User: The target is the SAV-6107-like HEPN domain-containing protein from Corynebacterium, and the binder is a minibinder of 87 residues.
Target sequence: MNTVVSATTRFARRPQIKHIQMISRASVLLRDASWAYRAGNYSDAVEFSYQAALRTAGAYVAASPIAKRKRLPRSAWDQLSLVDGAGKGWARQFARFSQLRSRLLTGLEVDFEPVDALRLLNLSEQFLDFVESVGLETTVAA
Starting binder sequence: SIDLLAITDEELAAMSKKERKALLAMGFEEHIKASKAFKKSGDGEEKAYLEARSKALRKFKRRVYVAMYDAHKRKYPNGSDNILGDD

The two are predicted to dock like this:
């Protein structure tokens, strides 16, 4: 009983509010990424997918003990790497797309390959699935 | 007993903020139930059903999140993304 209350309280408190806010934004961004991809707007699909992954990382970090540290790296991927081994693995995968997104942000006309946009979209959806599954597993295990 | 998976996006959009929050809570509860049952089930058709149900409930929760965000941005186009906060 105490363990169940602990797990429930972790999801129900202030971090849960931040968690829901971040996950809802990630969900909308993935919807928008999917619409952009189907419309052939691959630069938008890349940007929306990447932003969804950033929100998802924020949710994972916010639910972890490192969220309380006074000194955190500025990079979301560096923060994610500090959470645990799974976070490090996800951060490494998304780091590959940082350069792709950087070219988009420089304002140059960049013609993204459909496969790269789809790969990032799928990776971002898998990451959101993982983060939601871990939260659910914590509740179930308790 | 509400069949959450039968609720359409149009119905979610027409609901109030309070109703969508209640459906989200129900979605979490149903997803937890399906996940627990999945972990305890043996191989076979029941396990495949519970896996598919868990995935559908996760996607249902995402549809509720999208509806909550869209409703919030209609009311506050330049406001924060805090879909659960005070108006």
């Amino acid at each position: 009983m105490n363990t169940v209350v602990s797990a429930t309280t972790r999801f129900a408190r202030r971090p849960q509010i931040k968690h829901i806010q971040m996950i809802s934004r990630a969900s909308v961004l993935l919807r928008d990424a999917s619409w952009a991809y189907r419309a052939g707007n691959y630069s938008d699909a890349v940007e929306f997918s990447y932003q969804a992954a950033l929100r998802t990382a924020g949710a994972y970090v916010a639910a972890s003990p490192i969220a309380k540290r006074k000194r955190l790296p500025r990079s979301a991927w560096d923060q994610l790497s500090l959470v645990d081994g799974a976070g490090k693995g996800w951060a490494r995968q998304f780091a590959r797309f940082s350069q792709l997104r950087s070219r988009l942000l420089t304002g140059l006309e960049v013609d993204f390959e459909p496969v790269d946009a789809l790969r990032l979209l799928n990776l971002s959806e898998q990451f959101l699935d993982f983060v939601e599954s871990v939260g659910l597993e914590t509740t179930v295990a308790a | 007993s509400i069949d959450l998976l039968a609720i359409t996006d149009e119905e979610l959009a027409a609901m109030s903020k309070k109703e969508r929050k209640a459906l989200l809570a129900m979605g979490f509860e149903e997803h937890i139930k399906a996940s627990k049952a999945f972990k305890k089930s043996g191989d076979g058709e029941e396990k495949a059903y519970l896996e598919a149900r868990s995935k559908a409930l996760r996607k249902f929760k995402r549809r509720v999140y999208v509806a909550m965000y869209d409703a919030h941005k209609r009311k506050y186009p330049n406001g924060s993304d805090n879909i659960l906060g005070d108006d």
Both the structures and the binding effects discussed here are computed predictions, not measurements.
The first variant carries three mutations: Phe28→Leu/His31→Tyr on helix 2 and Ile83→Phe in the C-terminal loop. How does it compare with the start?

Advisor: It comes out far ahead in the prediction and becomes the incumbent. Phe28 has no steady contact with the target, while Leu28 packs against the target's Thr139. His31 rests on the target's Leu136; Tyr31 covers both Leu136 and Val140. Ile83 only grazes the target's Ser24, whereas Phe83 packs against it. A larger nonpolar contact area may explain the gain, but the three mutations arrive together, so none can be credited alone.

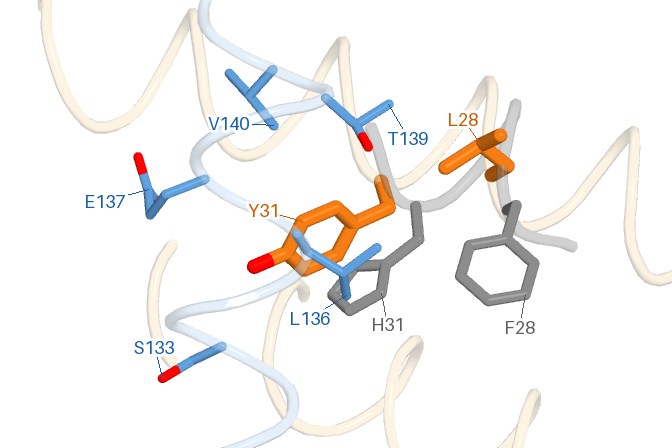
Close-up of Phe28→Leu/His31→Tyr, with the old side chains in gray, the new ones in orange and the target's Ser133, Leu136, Glu137, Thr139 and Val140 in blue. Dashes in these pictures mark polar contacts in a single prediction; some don't hold up in repeat predictions, and the text doesn't count them.

User: Next, Lys36→Arg on helix 2, Tyr69→Leu on helix 3 and Asp81→Tyr in the loop, all in one variant?

Advisor: This variant scores far below the incumbent, which stays. In the incumbent, Lys36 lies against the target's Val140, Tyr69 packs on its Val28, and Asp81 forms a salt bridge with its Arg25. The model finds no reliable placement for the variant, so its new contacts can't be read. Tyr81 has no carboxylate to pair with Arg25, which may contribute, but the mutations can't be separated.

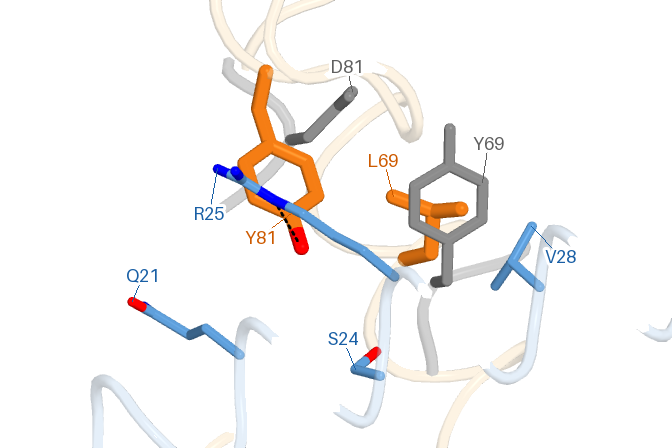
Close-up of Tyr69→Leu/Asp81→Tyr, with the target's Gln21, Ser24, Arg25 and Val28.

User: What about Tyr31→Met/Arg62→Lys/Leu84→Arg? These sit on helix 2, helix 3 and the loop.

Advisor: Again the variant comes out far behind in the prediction, and the incumbent is kept. Before the change, Tyr31 covers the target's Leu136 and Val140, Arg62 makes salt bridges with its Glu125, Asp129 and Glu132, and Leu84 packs on its Ile20 and Gln21. No dependable pose emerges afterwards. Putting a charge at 84, where a nonpolar side chain meets Ile20, is one plausible cost among three.

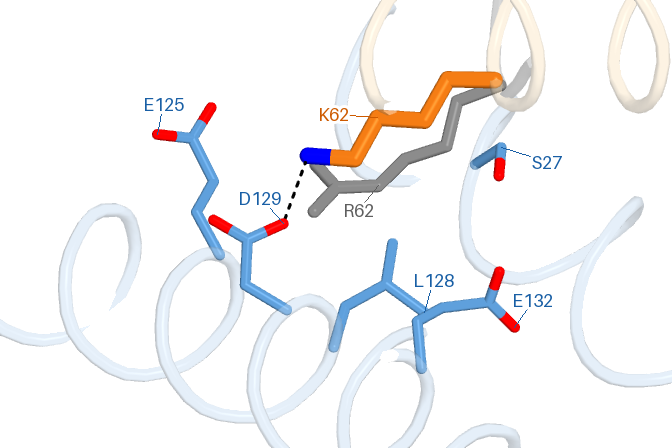
Close-up of Arg62→Lys, with the target's Ser27, Glu125, Leu128, Asp129 and Glu132.

User: Now Glu11→Asp on helix 1, Tyr65→Leu on helix 3 and Asn82→Asp in the loop.

Advisor: The incumbent holds: this variant scores far below it. Glu11 has no steady contact with the target to lose. Tyr65 packs on the target's Ile20 and Ser24, and Asn82 hydrogen-bonds to its Gln21. The variant's binding position is too uncertain to show what replaces these contacts. Leu65 lacks the aromatic ring of Tyr, a possible weakness, though this trio doesn't isolate it.

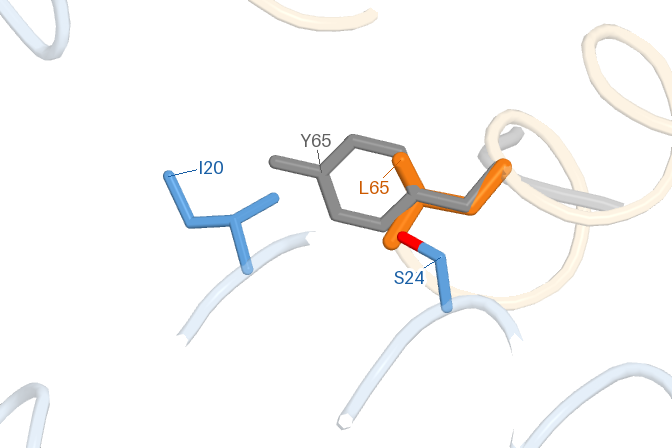
Close-up of Tyr65→Leu, with the target's Ile20 and Ser24.

User: Suppose position 65 stays aromatic: Tyr65→Phe, with Asp81→Ser/Leu84→Asp in the loop?

Advisor: That one also falls far behind in the prediction, so the incumbent doesn't change. Phe65 differs from Tyr only by the missing hydroxyl. The loop loses more: Asp81 gives up the charge that pairs with the target's Arg25, and Leu84, which packs on the target's Ile20 and Gln21, becomes acidic. A charge in place of that nonpolar contact may hurt, but the model has no trustworthy pose here, and Phe65 is never judged by itself.

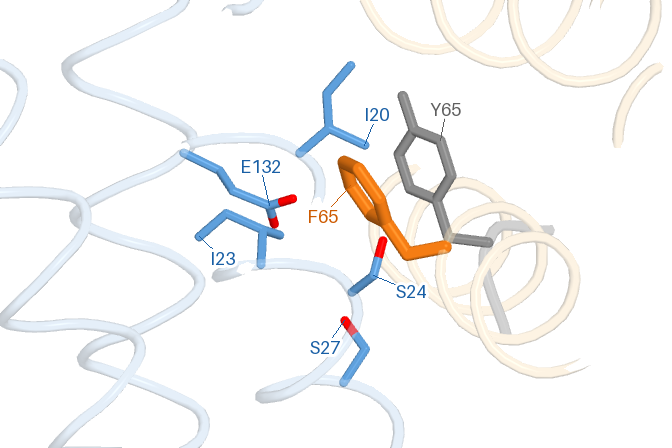
Close-up of Tyr65→Phe, with the target's Ile20, Ile23, Ser24, Ser27 and Glu132.

User: A single mutation next, Lys61→Arg on helix 3. The charge stays the same.

Advisor: It scores above the incumbent, a clear gain, and takes its place. The contacts don't explain why. Lys61 forms a salt bridge with the target's Glu132, yet Arg61 has no steady contact with the target, and neighboring Arg62 stops packing on the target's Ser27. On contacts alone, one would expect a loss.

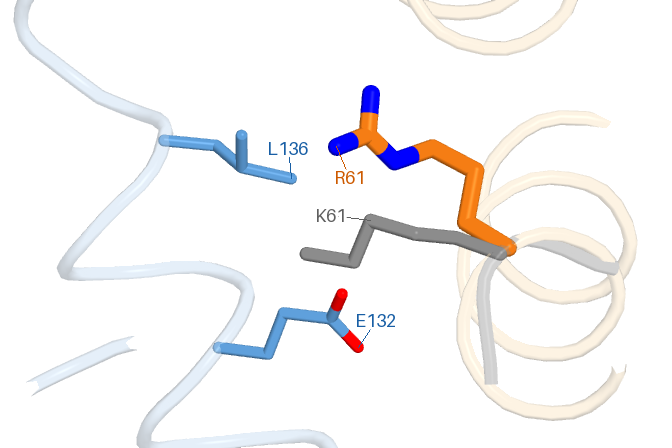
Close-up of Lys61→Arg, with the target's Glu132 and Leu136.

User: With Arg61 now in place, what does Met68→Leu on helix 3 do?

Advisor: It comes out far behind in the prediction, and the incumbent remains. Neither Met68 nor Leu68 steadily touches the target, so any effect must be indirect. Around it, binder residues Ile32 and Tyr65 lose their packing on the target's Thr139 and Ser24, and Asn82 loses its hydrogen bond to Gln21. The Asp81 backbone and Phe83 pick up contacts with Gln21 instead. These shifts accompany the drop without clearly accounting for it.

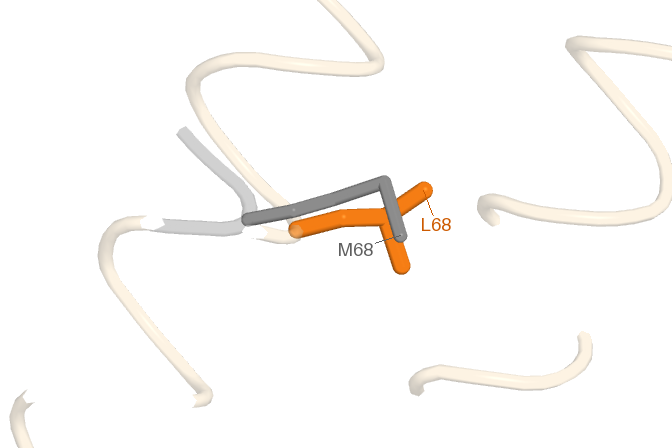
Close-up of Met68→Leu, where no target residue is close enough to be drawn.

User: And Tyr65→Leu, this time alone?

Advisor: Alone, it still scores far below the incumbent, which is retained. Leu65 touches the same two target residues as Tyr65, Ile20 and Ser24, so the list of partners hides the difference. Leu is smaller and has neither ring nor hydroxyl, so it probably makes a poorer contact with the same neighbors. Arg62 also stops packing on the target's Asp129 and Glu132.

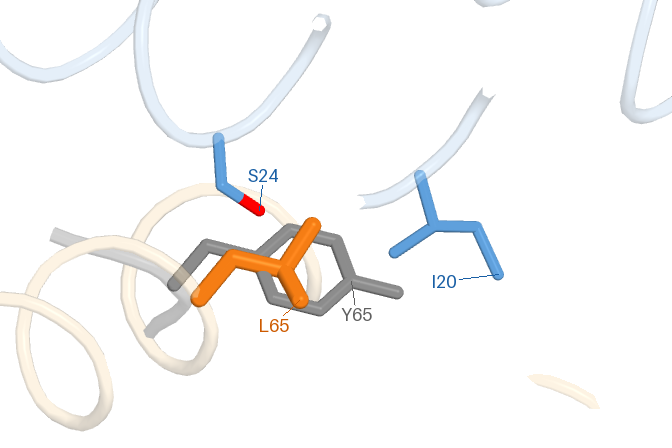
Close-up of Tyr65→Leu as a single mutation, with the target's Ile20 and Ser24.

User: Leu24→Ile, on helix 2, only moves a branch in the side chain. Does that matter?

Advisor: In the prediction it matters a great deal: the variant comes out far behind, and the incumbent stands. Position 24 has no steady contact with the target before or after. Tyr69 even gains a hydrogen bond to the target's Arg25, while Tyr65 loses its packing on Ser24 and Arg62 its packing on Asp129. The contacts give no convincing reason for so large a drop.

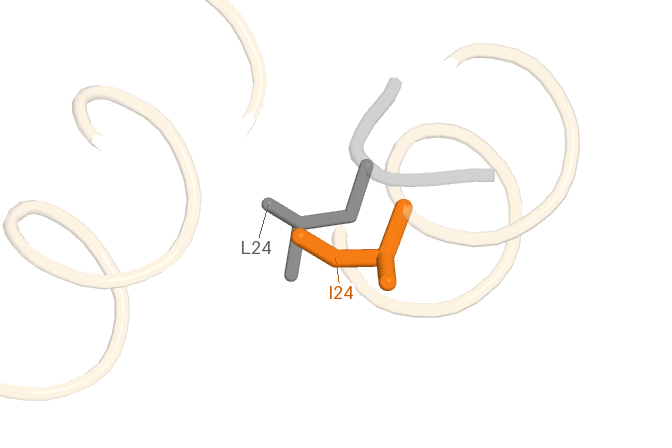
Close-up of Leu24→Ile, where no target residue is close enough to be drawn.

User: Then Leu24→Ile together with Ile32→Ala on helix 2 and Tyr76→His in a loop?

Advisor: This variant too scores far below the incumbent, which keeps its place. Ile32 packs on the target's Thr139; Ala32 merely grazes Val140, as might be expected of so small a side chain. Ser35 and Lys36 also let go of Val140. Position 76 touches nothing on the target in either form. Since Leu24→Ile alone already falls far behind, the share due to Ala32 is unknown.

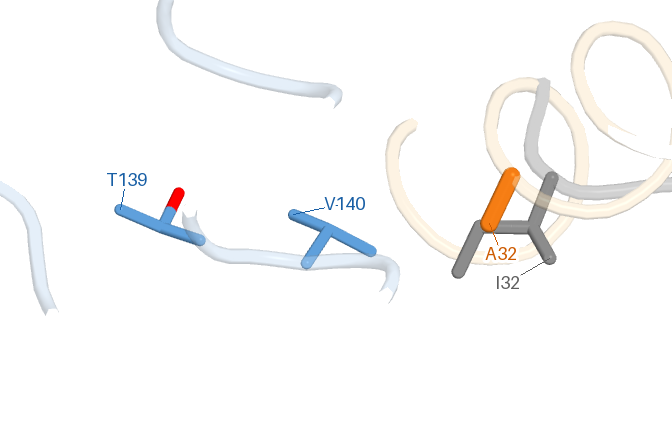
Close-up of Ile32→Ala, with the target's Thr139 and Val140.

User: Asp70→Gln on helix 3 swaps an acid for a neutral side chain of similar character. What happens?

Advisor: It comes out far behind in the prediction, leaving the incumbent in place. Asp70 makes a salt bridge with the target's Arg31. Gln70 has no steady contact with the target, and the whole binder is modelled in a different pose. Gln is polar but uncharged, so it can't form that salt bridge, which is a likely reason for the loss.

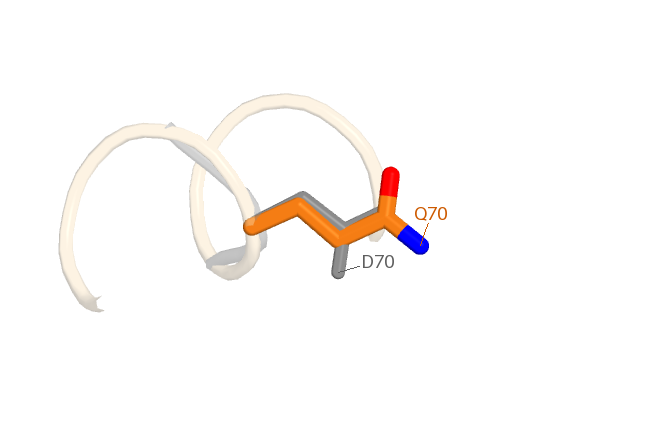
Close-up of Asp70→Gln with the old binder laid onto the new pose, where no target residue is close enough to be drawn.

User: Val66→Ile, also on helix 3, adds a single carbon. Better or worse?

Advisor: Worse: it scores below the incumbent, plainly though not drastically, and isn't carried forward. Ile66 packs on the same target residues as Val66: Ser27, Val28 and Arg31. Its extra bulk may fit less easily there. Elsewhere, Arg62 loses its salt bridge with the target's Asp129, while Tyr31 and Ser35 gain hydrogen bonds to Glu137.

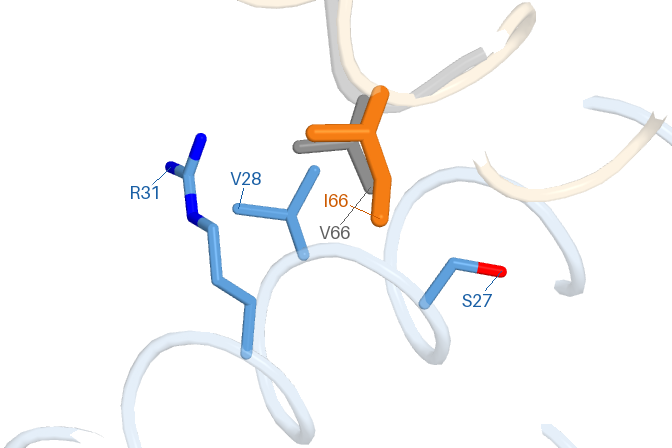
Close-up of Val66→Ile, with the target's Ser27, Val28 and Arg31.

User: How about Tyr31→Asn/Ile32→Lys on helix 2, with Ser54→Gln on helix 3?

Advisor: The variant comes out far behind in the prediction, so the incumbent is unchanged. Tyr31 covers the target's Leu136 and Val140, but Asn31 holds nothing steadily. Lys32 leaves Thr139 for Glu137, and Lys39 loses its own salt bridge with that same Glu137. Position 54 is away from the target throughout. The pose shifts as well. Replacing two largely nonpolar contacts with polar side chains is a reasonable suspect, though not an isolated one.

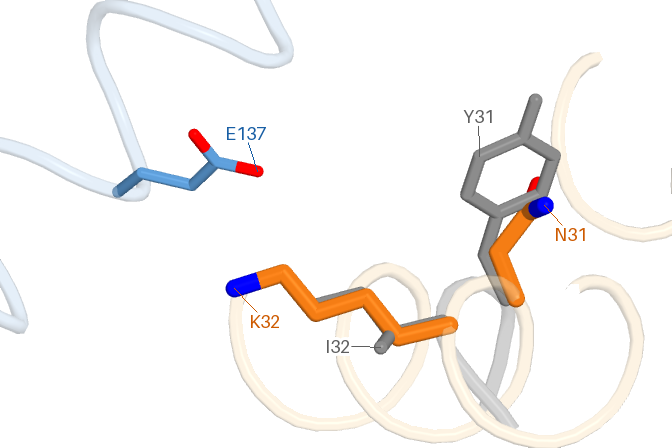
Close-up of Tyr31→Asn/Ile32→Lys with the old binder laid onto the new pose, and the target's Glu137.

User: Position 31 by itself, then: Tyr31→Glu?

Advisor: It scores below the incumbent, a plain loss rather than a large one, and the incumbent stays. Glu31 still packs on the target's Leu136 but no longer reaches Val140, and Lys39 loses its salt bridge with Glu137. An acidic side chain probably suits this mostly nonpolar patch less well than the broad ring of Tyr.

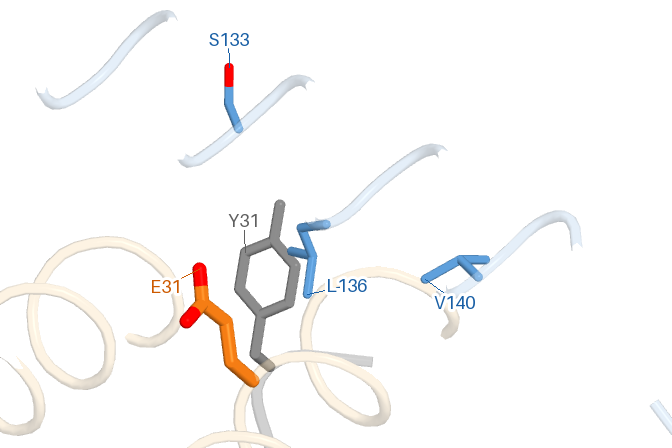
Close-up of Tyr31→Glu, with the target's Ser133, Leu136 and Val140.

User: Ile32→Gln on helix 2, Arg58→His on helix 3 and Asp81→Tyr in the loop?

Advisor: Together they score far below the incumbent, which is kept. Tyr81 actually gains contacts, packing on the target's Gln21 and Ser24 and hydrogen-bonding to both, with its backbone in the case of Gln21. Gln32 trades Thr139 for Val140. His58 still packs on Asp129 and Glu132 but loses the salt bridge Arg58 makes with Asp129. That lost charge pairing may outweigh the loop's gains, although the pose also shifts and the mutations are inseparable.

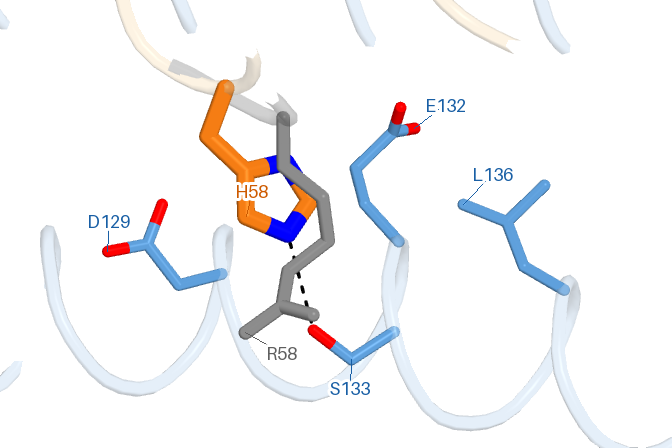
Close-up of Arg58→His, with the target's Asp129, Glu132, Ser133 and Leu136.

User: And Lys39→Glu/Arg62→Lys/Phe83→Met, across helix 2, helix 3 and the loop?

Advisor: That variant comes out far behind in the prediction, and the incumbent is retained. Lys39 pairs with the target's Glu137, Arg62 with its Asp129 and Glu132, and Phe83 packs on its Ser24. No firm pose is predicted for the variant. Glu39 would set like charges near each other at Glu137, a probable penalty, but the other two changes may also contribute.

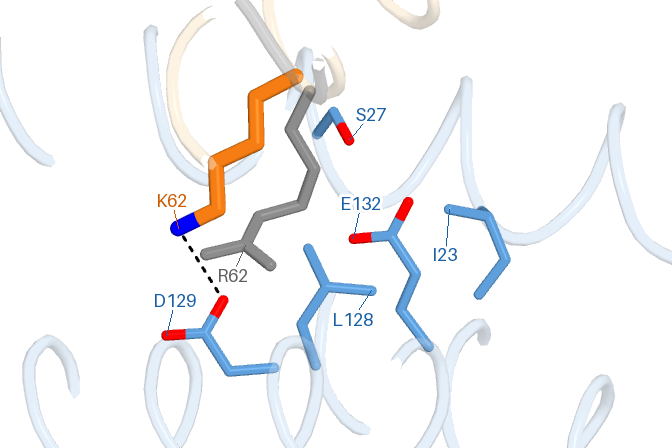
Close-up of Arg62→Lys, with the target's Ile23, Ser27, Leu128, Asp129 and Glu132.

User: Which design is best overall, and what does this target want from a binder?

Advisor: The best is the start plus Phe28→Leu/His31→Tyr/Ile83→Phe and Lys61→Arg, predicted to be far better than the start.
Final binder sequence: SIDLLAITDEELAAMSKKERKALLAMGLEEYIKASKAFKKSGDGEEKAYLEARSKALRKFRRRVYVAMYDAHKRKYPNGSDNFLGDD

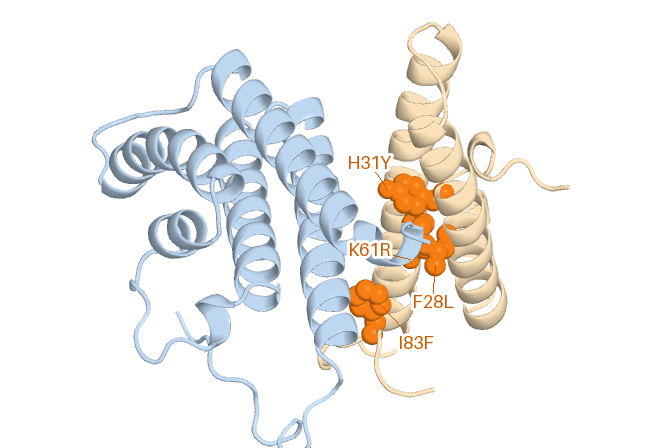
The whole final complex, with the target in pale blue, the binder in pale orange and the side chains that differ from the start as orange spheres.

The predictions favor three kinds of contact. First, helix 2 should offer nonpolar surface to the target's Leu136, Thr139 and Val140. Tyr suits position 31: Glu alone scores lower, and Met and Asn fall short in combinations. Leu28 and Ile32 support the same patch, though neither is tested alone.

Second, helix 3 should keep Tyr65 against Ile20 and Ser24, since Leu alone costs heavily; Phe remains unresolved. Val66 is favored over the bulkier Ile beside Ser27, Val28 and Arg31.

Third, charges should be matched. Asp70 faces the target's Arg31, and neutral Gln does badly there. Lys39, Arg58 and Arg62 answer the acidic Glu137, Asp129 and Glu132. Their replacements lose only in combinations, so that advice is more tentative.

In the loop, Asn82, Phe83 and Leu84 meet Gln21, Ser24 and Ile20. Charged side chains at 84 are best avoided, again on combined evidence. Finally, residues without target contacts still count: Leu24 and Met68 are best left alone, and Arg61 is favored over Lys for reasons the contacts don't reveal.